# Side-chain recognition between a minibinder and TusA

The target was the sulfurtransferase TusA from Alphaproteobacteria.

Target sequence: MTPNDTLDACGLLCPLPVLKLRKRLKSLEVGALVALYADDPAAVIDVPHFCAESGHELISSSDEAGVQTYLIRKTG

Starting minibinder: SSEAELRKLARKTAKKMGIKRAIRLWRRILKKMGYSPKEVEEDLRIVKSLLAHRAYLVAAKYVSSPADKRRLKRLMYKYVMEQQ

The predicted pose of the binder on its target:
Amino acid sequence: MTPNDTLDACGLLCPLPVLKLRKRLKSLEVGALVALYADDPAAVIDVPHFCAESGHELISSSDEAGVQTYLIRKTG
Amino acid sequence: SSEAELRKLARKTAKKMGIKRAIRLWRRILKKMGYSPKEVEEDLRIVKSLLAHRAYLVAAKYVSSPADKRRLKRLMYKYVMEQQ
Repeated sequence: MTPNDTLDACGLLCPLPVLKLRKRLKSLEVGALVALYADDPAAVIDVPHFCAESGHELISSSDEAGVQTYLIRKTG
Repeated sequence: SSEAELRKLARKTAKKMGIKRAIRLWRRILKKMGYSPKEVEEDLRIVKSLLAHRAYLVAAKYVSSPADKRRLKRLMYKYVMEQQ
């Protein structure tokens, strides 16, 4: 799955990765894919929670060498 | 656990975690970032949701039944979302 947009939130602490994600998602069409990068340990809790509450789809998550990658689809 | 006991647990946990202070701090920070008053409140609602979830996870460690956990979650969100 190839993202339409990438969003680098590394170096940002809670709640900033989620706020940045939310603002980017607002500007995109339904169905758009965003890859979010973060390294704040709190994002492990915050991003899945935001997706569940907002209804956006968390397609995948992973952690490689302390950098988390989230693939999120904007839903309607 | 009774609803009164769960409400007390939610409020005690949120107070111990400094939730009200955190909400006031993030309101100030968001305003300083140049956001309009409407955008500040929209973002702050997200901040409150994140804080409520984390406070719920902490408090839920003291609750064993799934029904009581669902009730605790509702009470925690209500408490946190009401903070100014």

Every structure and outcome described here was predicted by computation, and none was measured.

## The middle of helix 3 and its acidic flank

The first round paired E42K with L50V in the binder, and predicted binding was weaker than for the starting design, which served as the baseline. On binder helix 3, Glu42 had formed salt bridges with the target's Arg22 and Lys26. Lysine put a positive charge beside those same residues, although the binder's Glu39 picked up bridges to them and to Lys23. The shorter Val50 still met target Asp46 but no longer reached Val18. Charge repulsion and lost packing were both plausible causes.

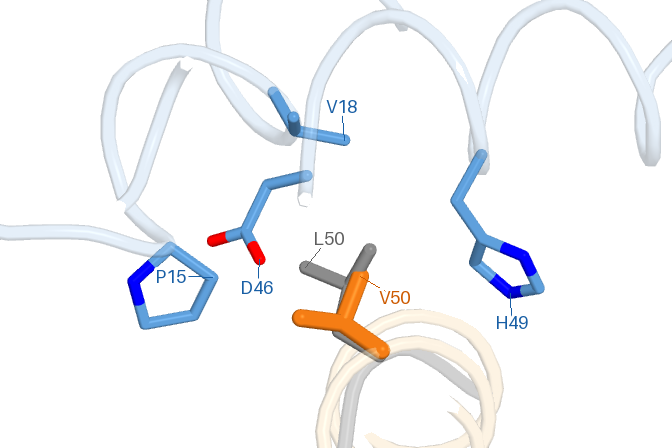
L50V is shown with the old side chain in gray, the new one in orange, and target residues Pro15, Val18, Asp46 and His49 in blue. Here and below, any dashes link polar atoms that lie close in one sampled model; the description keeps to bonds found in a majority of the models.

Round 2 combined D43N, L50N and H53N, and the variant was predicted to bind far worse. Asn43 still rested on target Leu19 but lacked the aspartate's salt bridges to Arg22 and Lys23, and the binder's loop residue Tyr35 came away from Lys23. Asn50, like valine before it, lost target Val18, while Asn53 kept the histidine's contact with target His49. A polar amide was probably a poor substitute for leucine beside a hydrophobic residue, but the round did not separate the mutations.

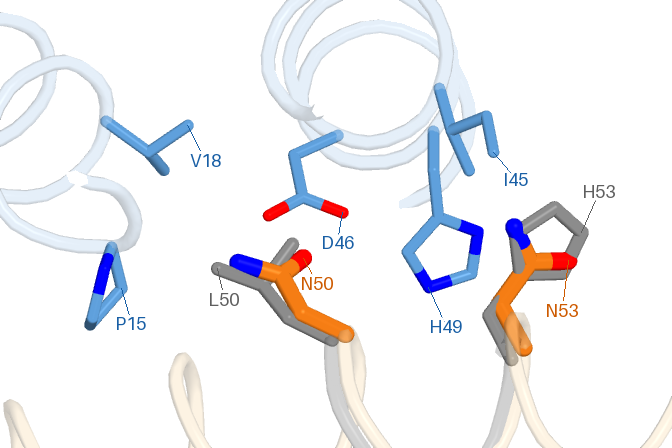
L50N and H53N are shown with target residues Pro15, Val18, Ile45, Asp46 and His49.

With D43M and S49H in round 3, predicted affinity was much lower. Met43 preserved the packing on target Leu19 without the salt bridges, and binder Tyr35 again left target Lys23. The binder's Ser49 had been hydrogen-bonded to the target's His49 through both backbone and side chain, and histidine retained only the backbone bond. The ring may have been too bulky to take over the work of a small hydroxyl group.

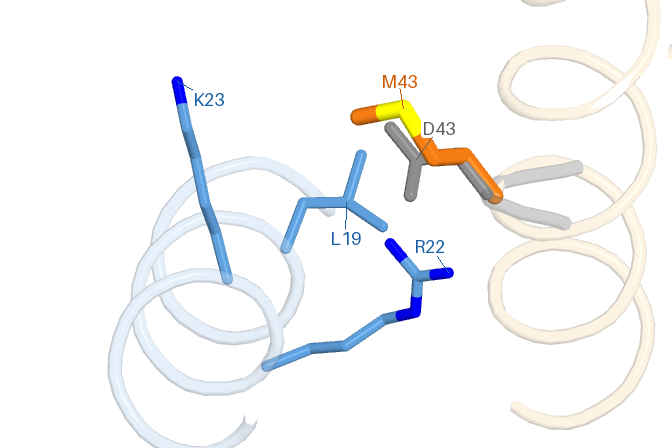
D43M is shown beside target residues Leu19, Arg22 and Lys23.

Round 4 introduced D43Y and R54I, which together were predicted to impair binding. Tyr43 lay against the target's Leu19 and Arg22, exchanging ion pairs for packing, and the contact between binder Tyr35 and target Lys23 disappeared. Binder Arg54 had grazed the target's Cys14, Ala42, Ile45 and Asp46, whereas isoleucine brushed only the last two. Removing a positive charge near Asp46 may have added to any cost at position 43.

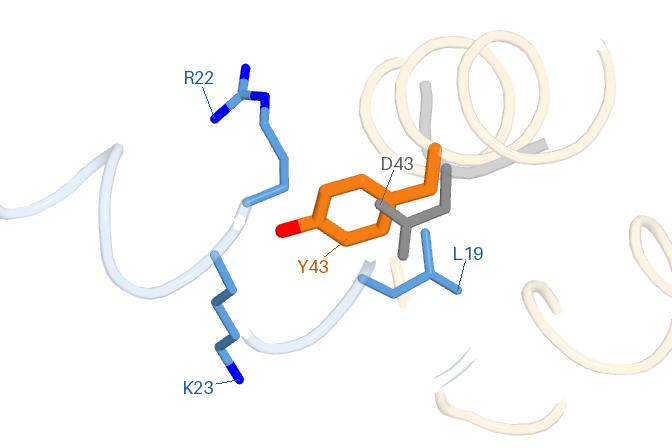
D43Y appears with Leu19, Arg22 and Lys23 of the target.

E42Y and Y77L, in round 5, made the design less likely to bind, by the model. Tyr42 leaned on target Arg22 but could not replace the glutamate's salt bridges, and binder Asp43 lost its bridge to target Lys23. On helix 4, Tyr77 had packed against target His49 and formed a hydrogen bond with it, while leucine found no lasting partner. As in the first round, the result was consistent with a preference for an acid at position 42. The starting design remained the baseline.

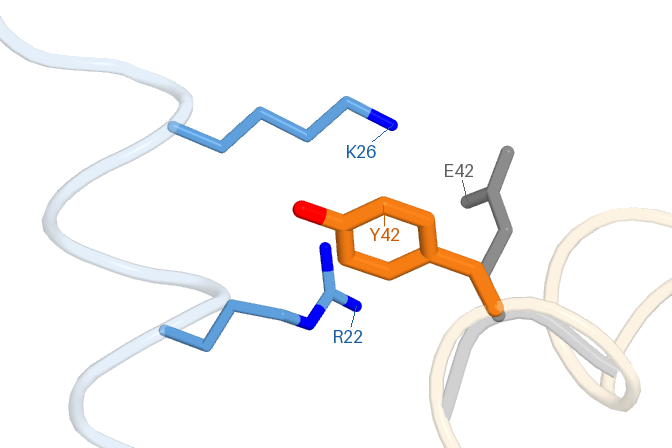
E42Y is shown with target residues Arg22 and Lys26.

## Around the target's His49

Round 6 tested H53N alone, and predicted binding was stronger. Asparagine sat against target His49 as histidine had, and the binder's Ser49, one helical turn away, gained a hydrogen bond to target Glu53. The smaller polar side chain may have let this stretch of helix 3 settle more favorably. The result also suggested that the loss in round 2 had involved the accompanying mutations. H53N was carried forward into the new baseline.

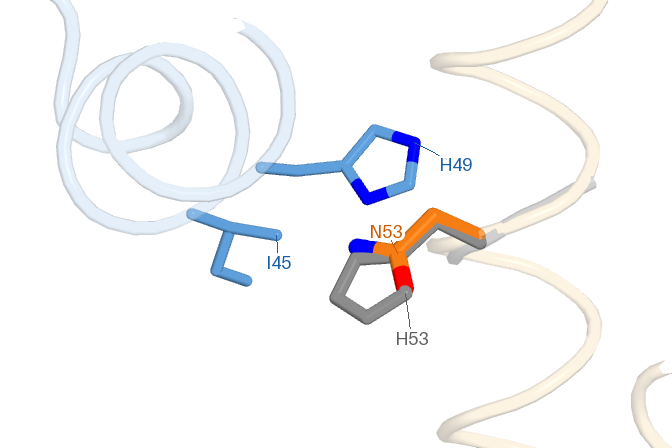
H53N is shown next to target residues Ile45 and His49.

In round 7, N53S and R54G gave a much lower predicted affinity. In the baseline, Asn53 had rested on target His49, and Arg54 had lightly touched the target's Ala42, Ile45 and Asp46. The variant could not be placed reliably on the target, so its contacts were unknown. Both mutations removed side-chain bulk, and glycine tends to destabilize helices, which may have loosened this part of the binding surface.

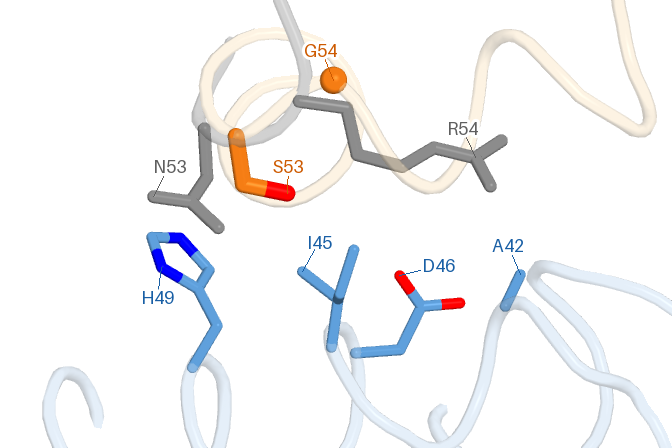
N53S and R54G appear with target residues Ala42, Ile45, Asp46 and His49.

## Facing the target's basic patch

Round 8 brought together E39R, D43P and V47R, and the design was far less likely to bind, by the model. Binder Glu39 had had no regular partner, but Asp43 had engaged the target's Leu19 and Arg22, and Val47 had covered its Pro15 and Leu19. No dependable binding arrangement emerged for the variant. On general grounds, proline could have disrupted helix 3, while Arg47 would have forced a large charged group onto a nonpolar surface.

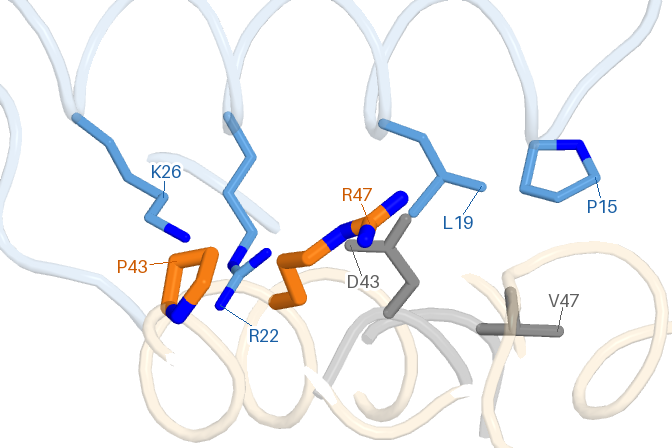
V47R and D43P are shown with target Pro15, Leu19, Arg22 and Lys26, the variant being superimposed on the earlier design's pose.

E39R, E42Q and N53H followed in round 9, and predicted binding was much weaker. Arg39 brought a positive charge close to target Lys23. Gln42 only skimmed the target's Arg22 and Lys26, with which glutamate had formed salt bridges. His53 still met target His49 but reversed the favorable change of round 6. Because glutamine is nearly the same size as glutamate, its looser contact suggested that charge mattered at position 42, though its share of the loss was uncertain.

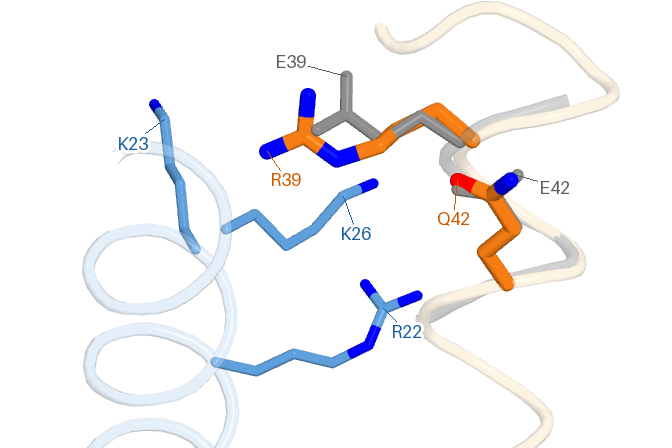
E42Q and E39R are shown with target residues Arg22, Lys23 and Lys26.

## Packing along helix 3

The single mutation N53I, in round 10, was predicted to impair binding. Isoleucine kept the contact with target His49 and added one with Ile45, but farther along the helix the binder's Val47 lost its packing on target Leu19. The branched side chain may have shifted the helix, so that an extra hydrophobic contact in one place came at the expense of the fit elsewhere.

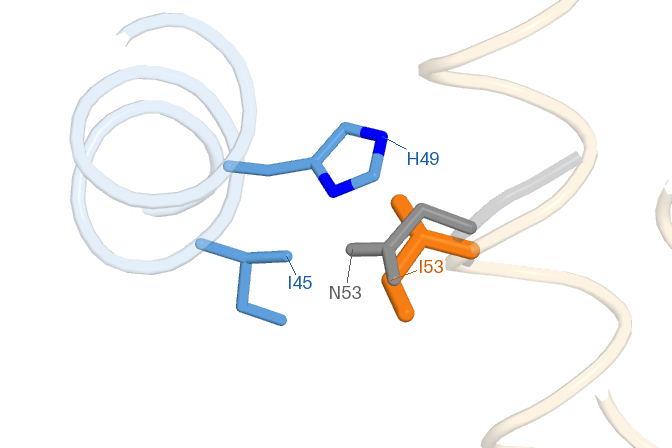
N53I appears beside Ile45 and His49 of the target.

Round 11 combined L30H, V47A and L57A, and predicted affinity was far lower. Ala47 reached target Pro15 but, unlike valine, not Leu19, and Ala57 gave up a faint contact with target Ile45. On helix 2, His30 brushed Leu19 much as leucine had, and binder Trp26 came to rest on that residue. Binder Ile46 also left target Phe50, and Ser49 lost its backbone hydrogen bond to target His49. Trimming the nonpolar side chains seemed to have disturbed the interface beyond the mutated sites.

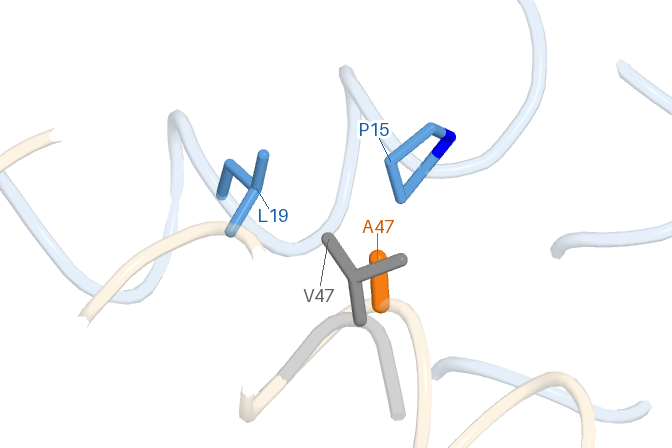
V47A is shown with target residues Pro15 and Leu19.

The round 12 variant, carrying L50M and N53D, was predicted to bind far worse. Leu50 had fitted among the target's Pro15, Val18 and Asp46, and Asn53 had lain against its His49. The modelled complex was too uncertain to show what replaced these contacts. Flexible methionine may have filled the leucine's site less well, and Asp53 may have brought a negative charge too near target Asp46.

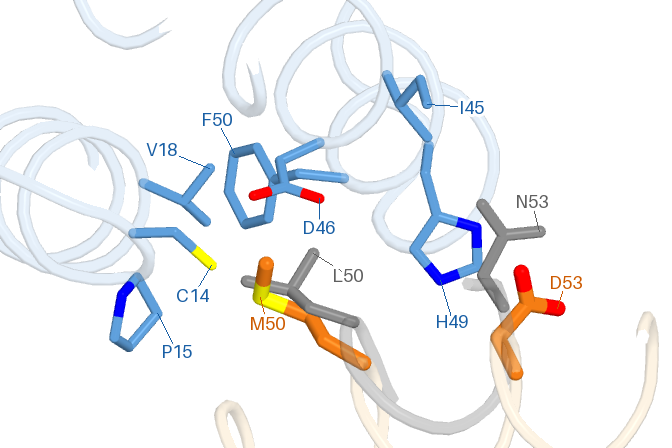
L50M and N53D are shown among target residues Cys14, Pro15, Val18, Ile45, Asp46, His49 and Phe50.

In round 13, I46E, S49Y and N53T left predicted binding much weaker, again without a trustworthy placement of the binder. Ile46 had packed against the target's Leu19, Arg22 and Phe50, while Ser49 had formed hydrogen bonds with its His49 and Glu53. Despite the nearby arginine, glutamate probably suited this largely nonpolar site poorly. Tyrosine was also far larger than serine, and threonine added branching next to target His49. The baseline still carried H53N alone.

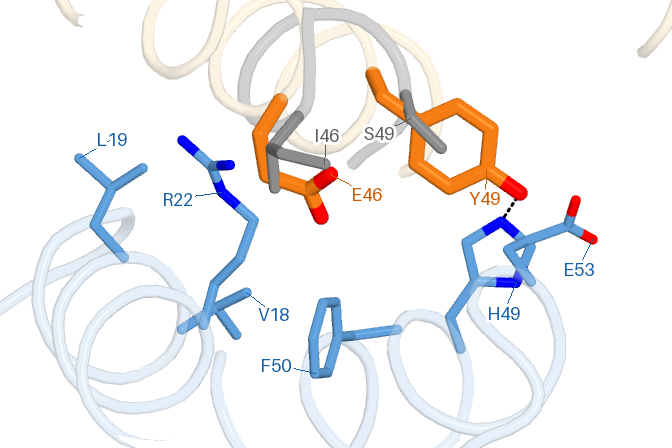
I46E and S49Y appear with target residues Val18, Leu19, Arg22, His49, Phe50 and Glu53.

Round 14 paired I46V with Y77M, and predicted affinity was higher. Val46 kept the packing on target Leu19 and Arg22 but not on Phe50. Met77 only grazed the target's His49 and Glu53, giving up the tyrosine's hydrogen bond and packing, and binder Ser49 lost its bond to Glu53. These contacts did not explain the gain, although valine did preserve the nonpolar character of position 46. Both mutations joined H53N in the baseline.

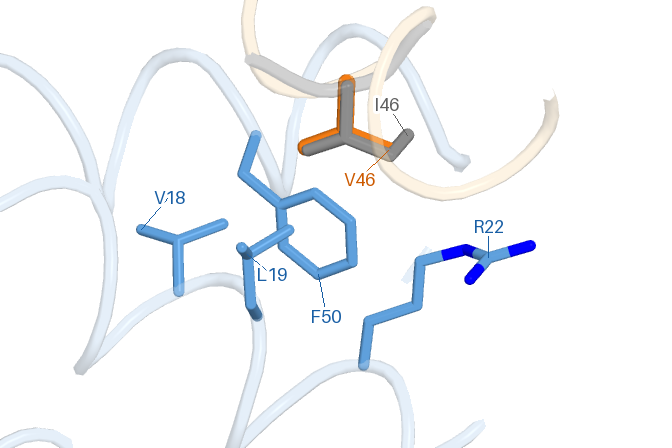
I46V is shown with target residues Val18, Leu19, Arg22 and Phe50.

## The polar rim and the flanking helices

E42R and S49A, in round 15, were predicted to impair binding severely. The variant had no reliable position on the target, so only the former contacts offered clues. Arginine reversed the charge that had paired with target Arg22 and Lys26, and alanine removed the hydroxyl that had bonded to target His49. Either change, or both, could have accounted for the loss.

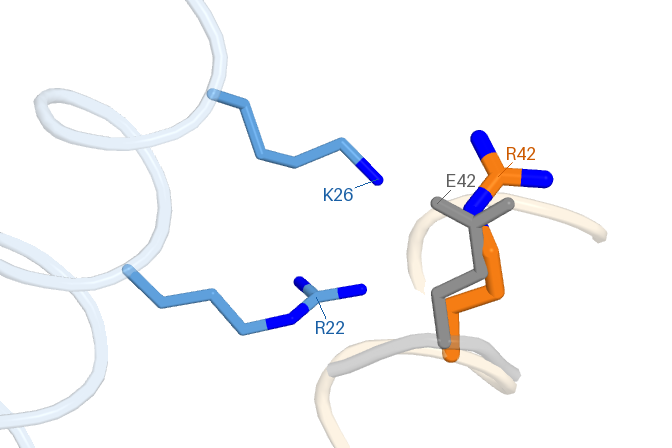
E42R appears beside Arg22 and Lys26 of the target.

Round 16 tested M77F, and predicted binding was about the same. Phenylalanine packed against target His49, where methionine had made only a glancing contact. The return of an aromatic ring brought no evident benefit, suggesting that packing from this helix 4 position contributed little. The baseline kept Met77.

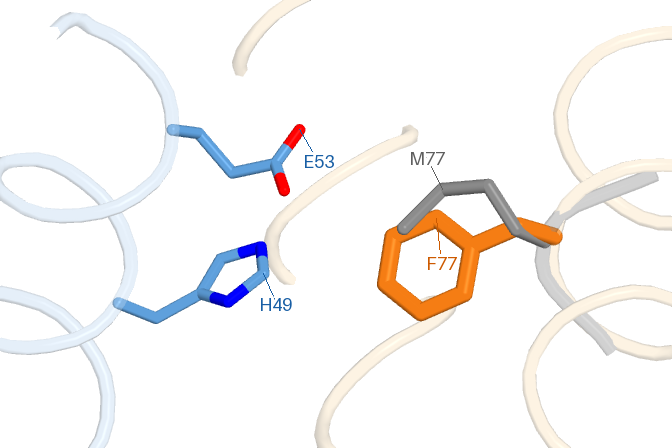
M77F is shown with target residues His49 and Glu53.

With L30K in round 17, the design was predicted to bind worse. Leu30 on helix 2 had only just reached target Leu19, and lysine made no persistent contact. Binder Trp26 gained packing on Leu19, but Glu42 lost its salt bridge to target Arg22. Leucine may have helped to support the neighboring binding residues, and an added positive charge was unlikely to suit this basic side of the target.

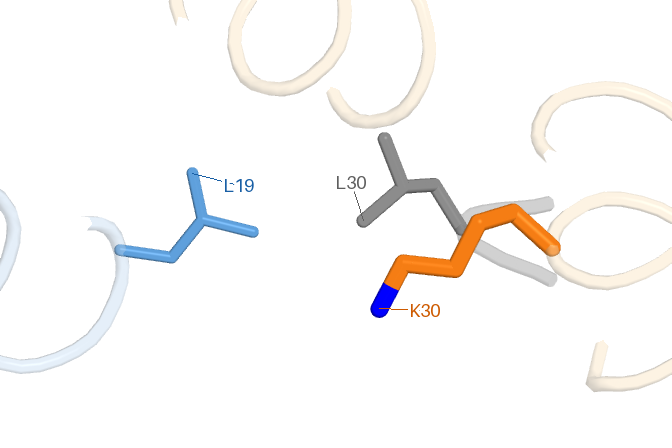
L30K is shown with target residue Leu19.

Round 18 combined D43N, K73R and K78A, which together were predicted to improve binding. Asn43 stayed against target Leu19 without the aspartate's salt bridge to Arg22. Positions 73 and 78 on helix 4 had no sustained contact with the target before or after, so the contacts left the gain unexplained, and no single mutation could be credited. The round did indicate that an acid at position 43 was dispensable in this setting, a reason for caution in blaming its removal for rounds 2 to 4. All three mutations were kept.

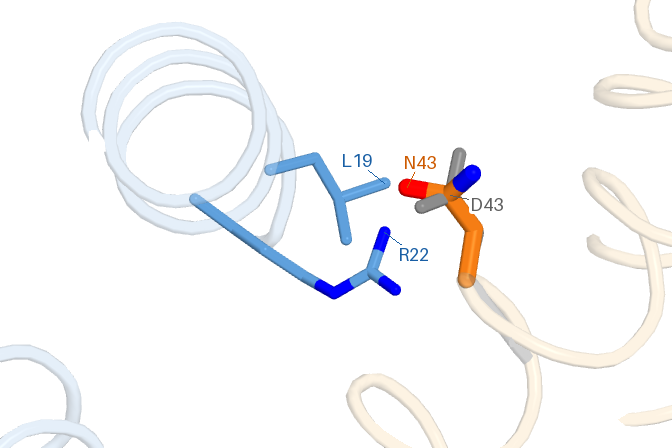
D43N appears with target residues Leu19 and Arg22.

## The interface as a whole

The round 18 design ranked highest overall and was predicted to bind far better than the start. It carried D43N, I46V, H53N, K73R, Y77M and K78A.

Final minibinder: SSEAELRKLARKTAKKMGIKRAIRLWRRILKKMGYSPKEVEENLRVVKSLLANRAYLVAAKYVSSPADKRRLRRLMMAYVMEQQ

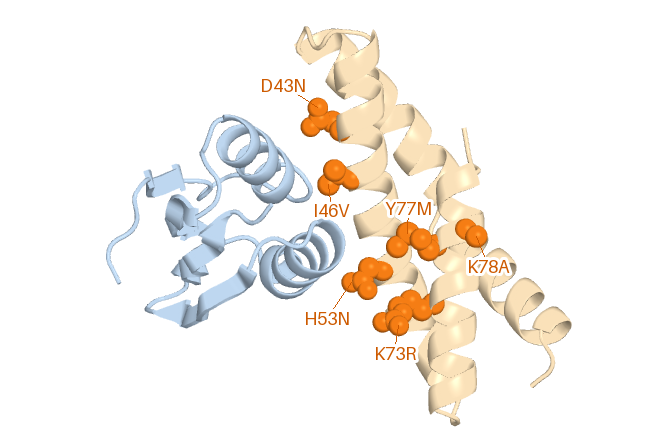
The final complex is shown with the target in pale blue, the binder in pale orange, and side chains that differ from the start as orange spheres.

The final interface was modelled with confidence, and helix 3 carried most of it. At its center, the predictions favored medium-sized aliphatic side chains. Binder Val46 lay on target Leu19 and, in this model, Phe50. Val47 covered the target's Pro15 and Leu19, and Leu50 fitted against its Pro15, Val18 and Asp46. Binder Trp26 extended this surface over target Pro15 and Leu16, as Leu57 did over Ile45, and leucine was preferred to lysine at binder position 30.

Around that center, the predictions favored complementary charges and compact polar groups. Binder Glu42 paired with target Arg22 and Lys26, and binder Arg54 with target Asp46. The target's His49 was served by hydrogen bonds from Ser49 and packing from Asn53, which outranked both histidine and isoleucine in direct comparisons. There was more latitude at binder position 43, where asparagine could maintain the contact with target Leu19, and at position 77, where methionine and phenylalanine fared alike.

The predictions disfavored designs that put positive charge opposite the target's basic patch, shortened Val47 or Leu50, placed charges in the nonpolar center, replaced Ser49, or introduced proline or glycine into helix 3. Most of these changes were tested in combination, so their individual costs remained inferences.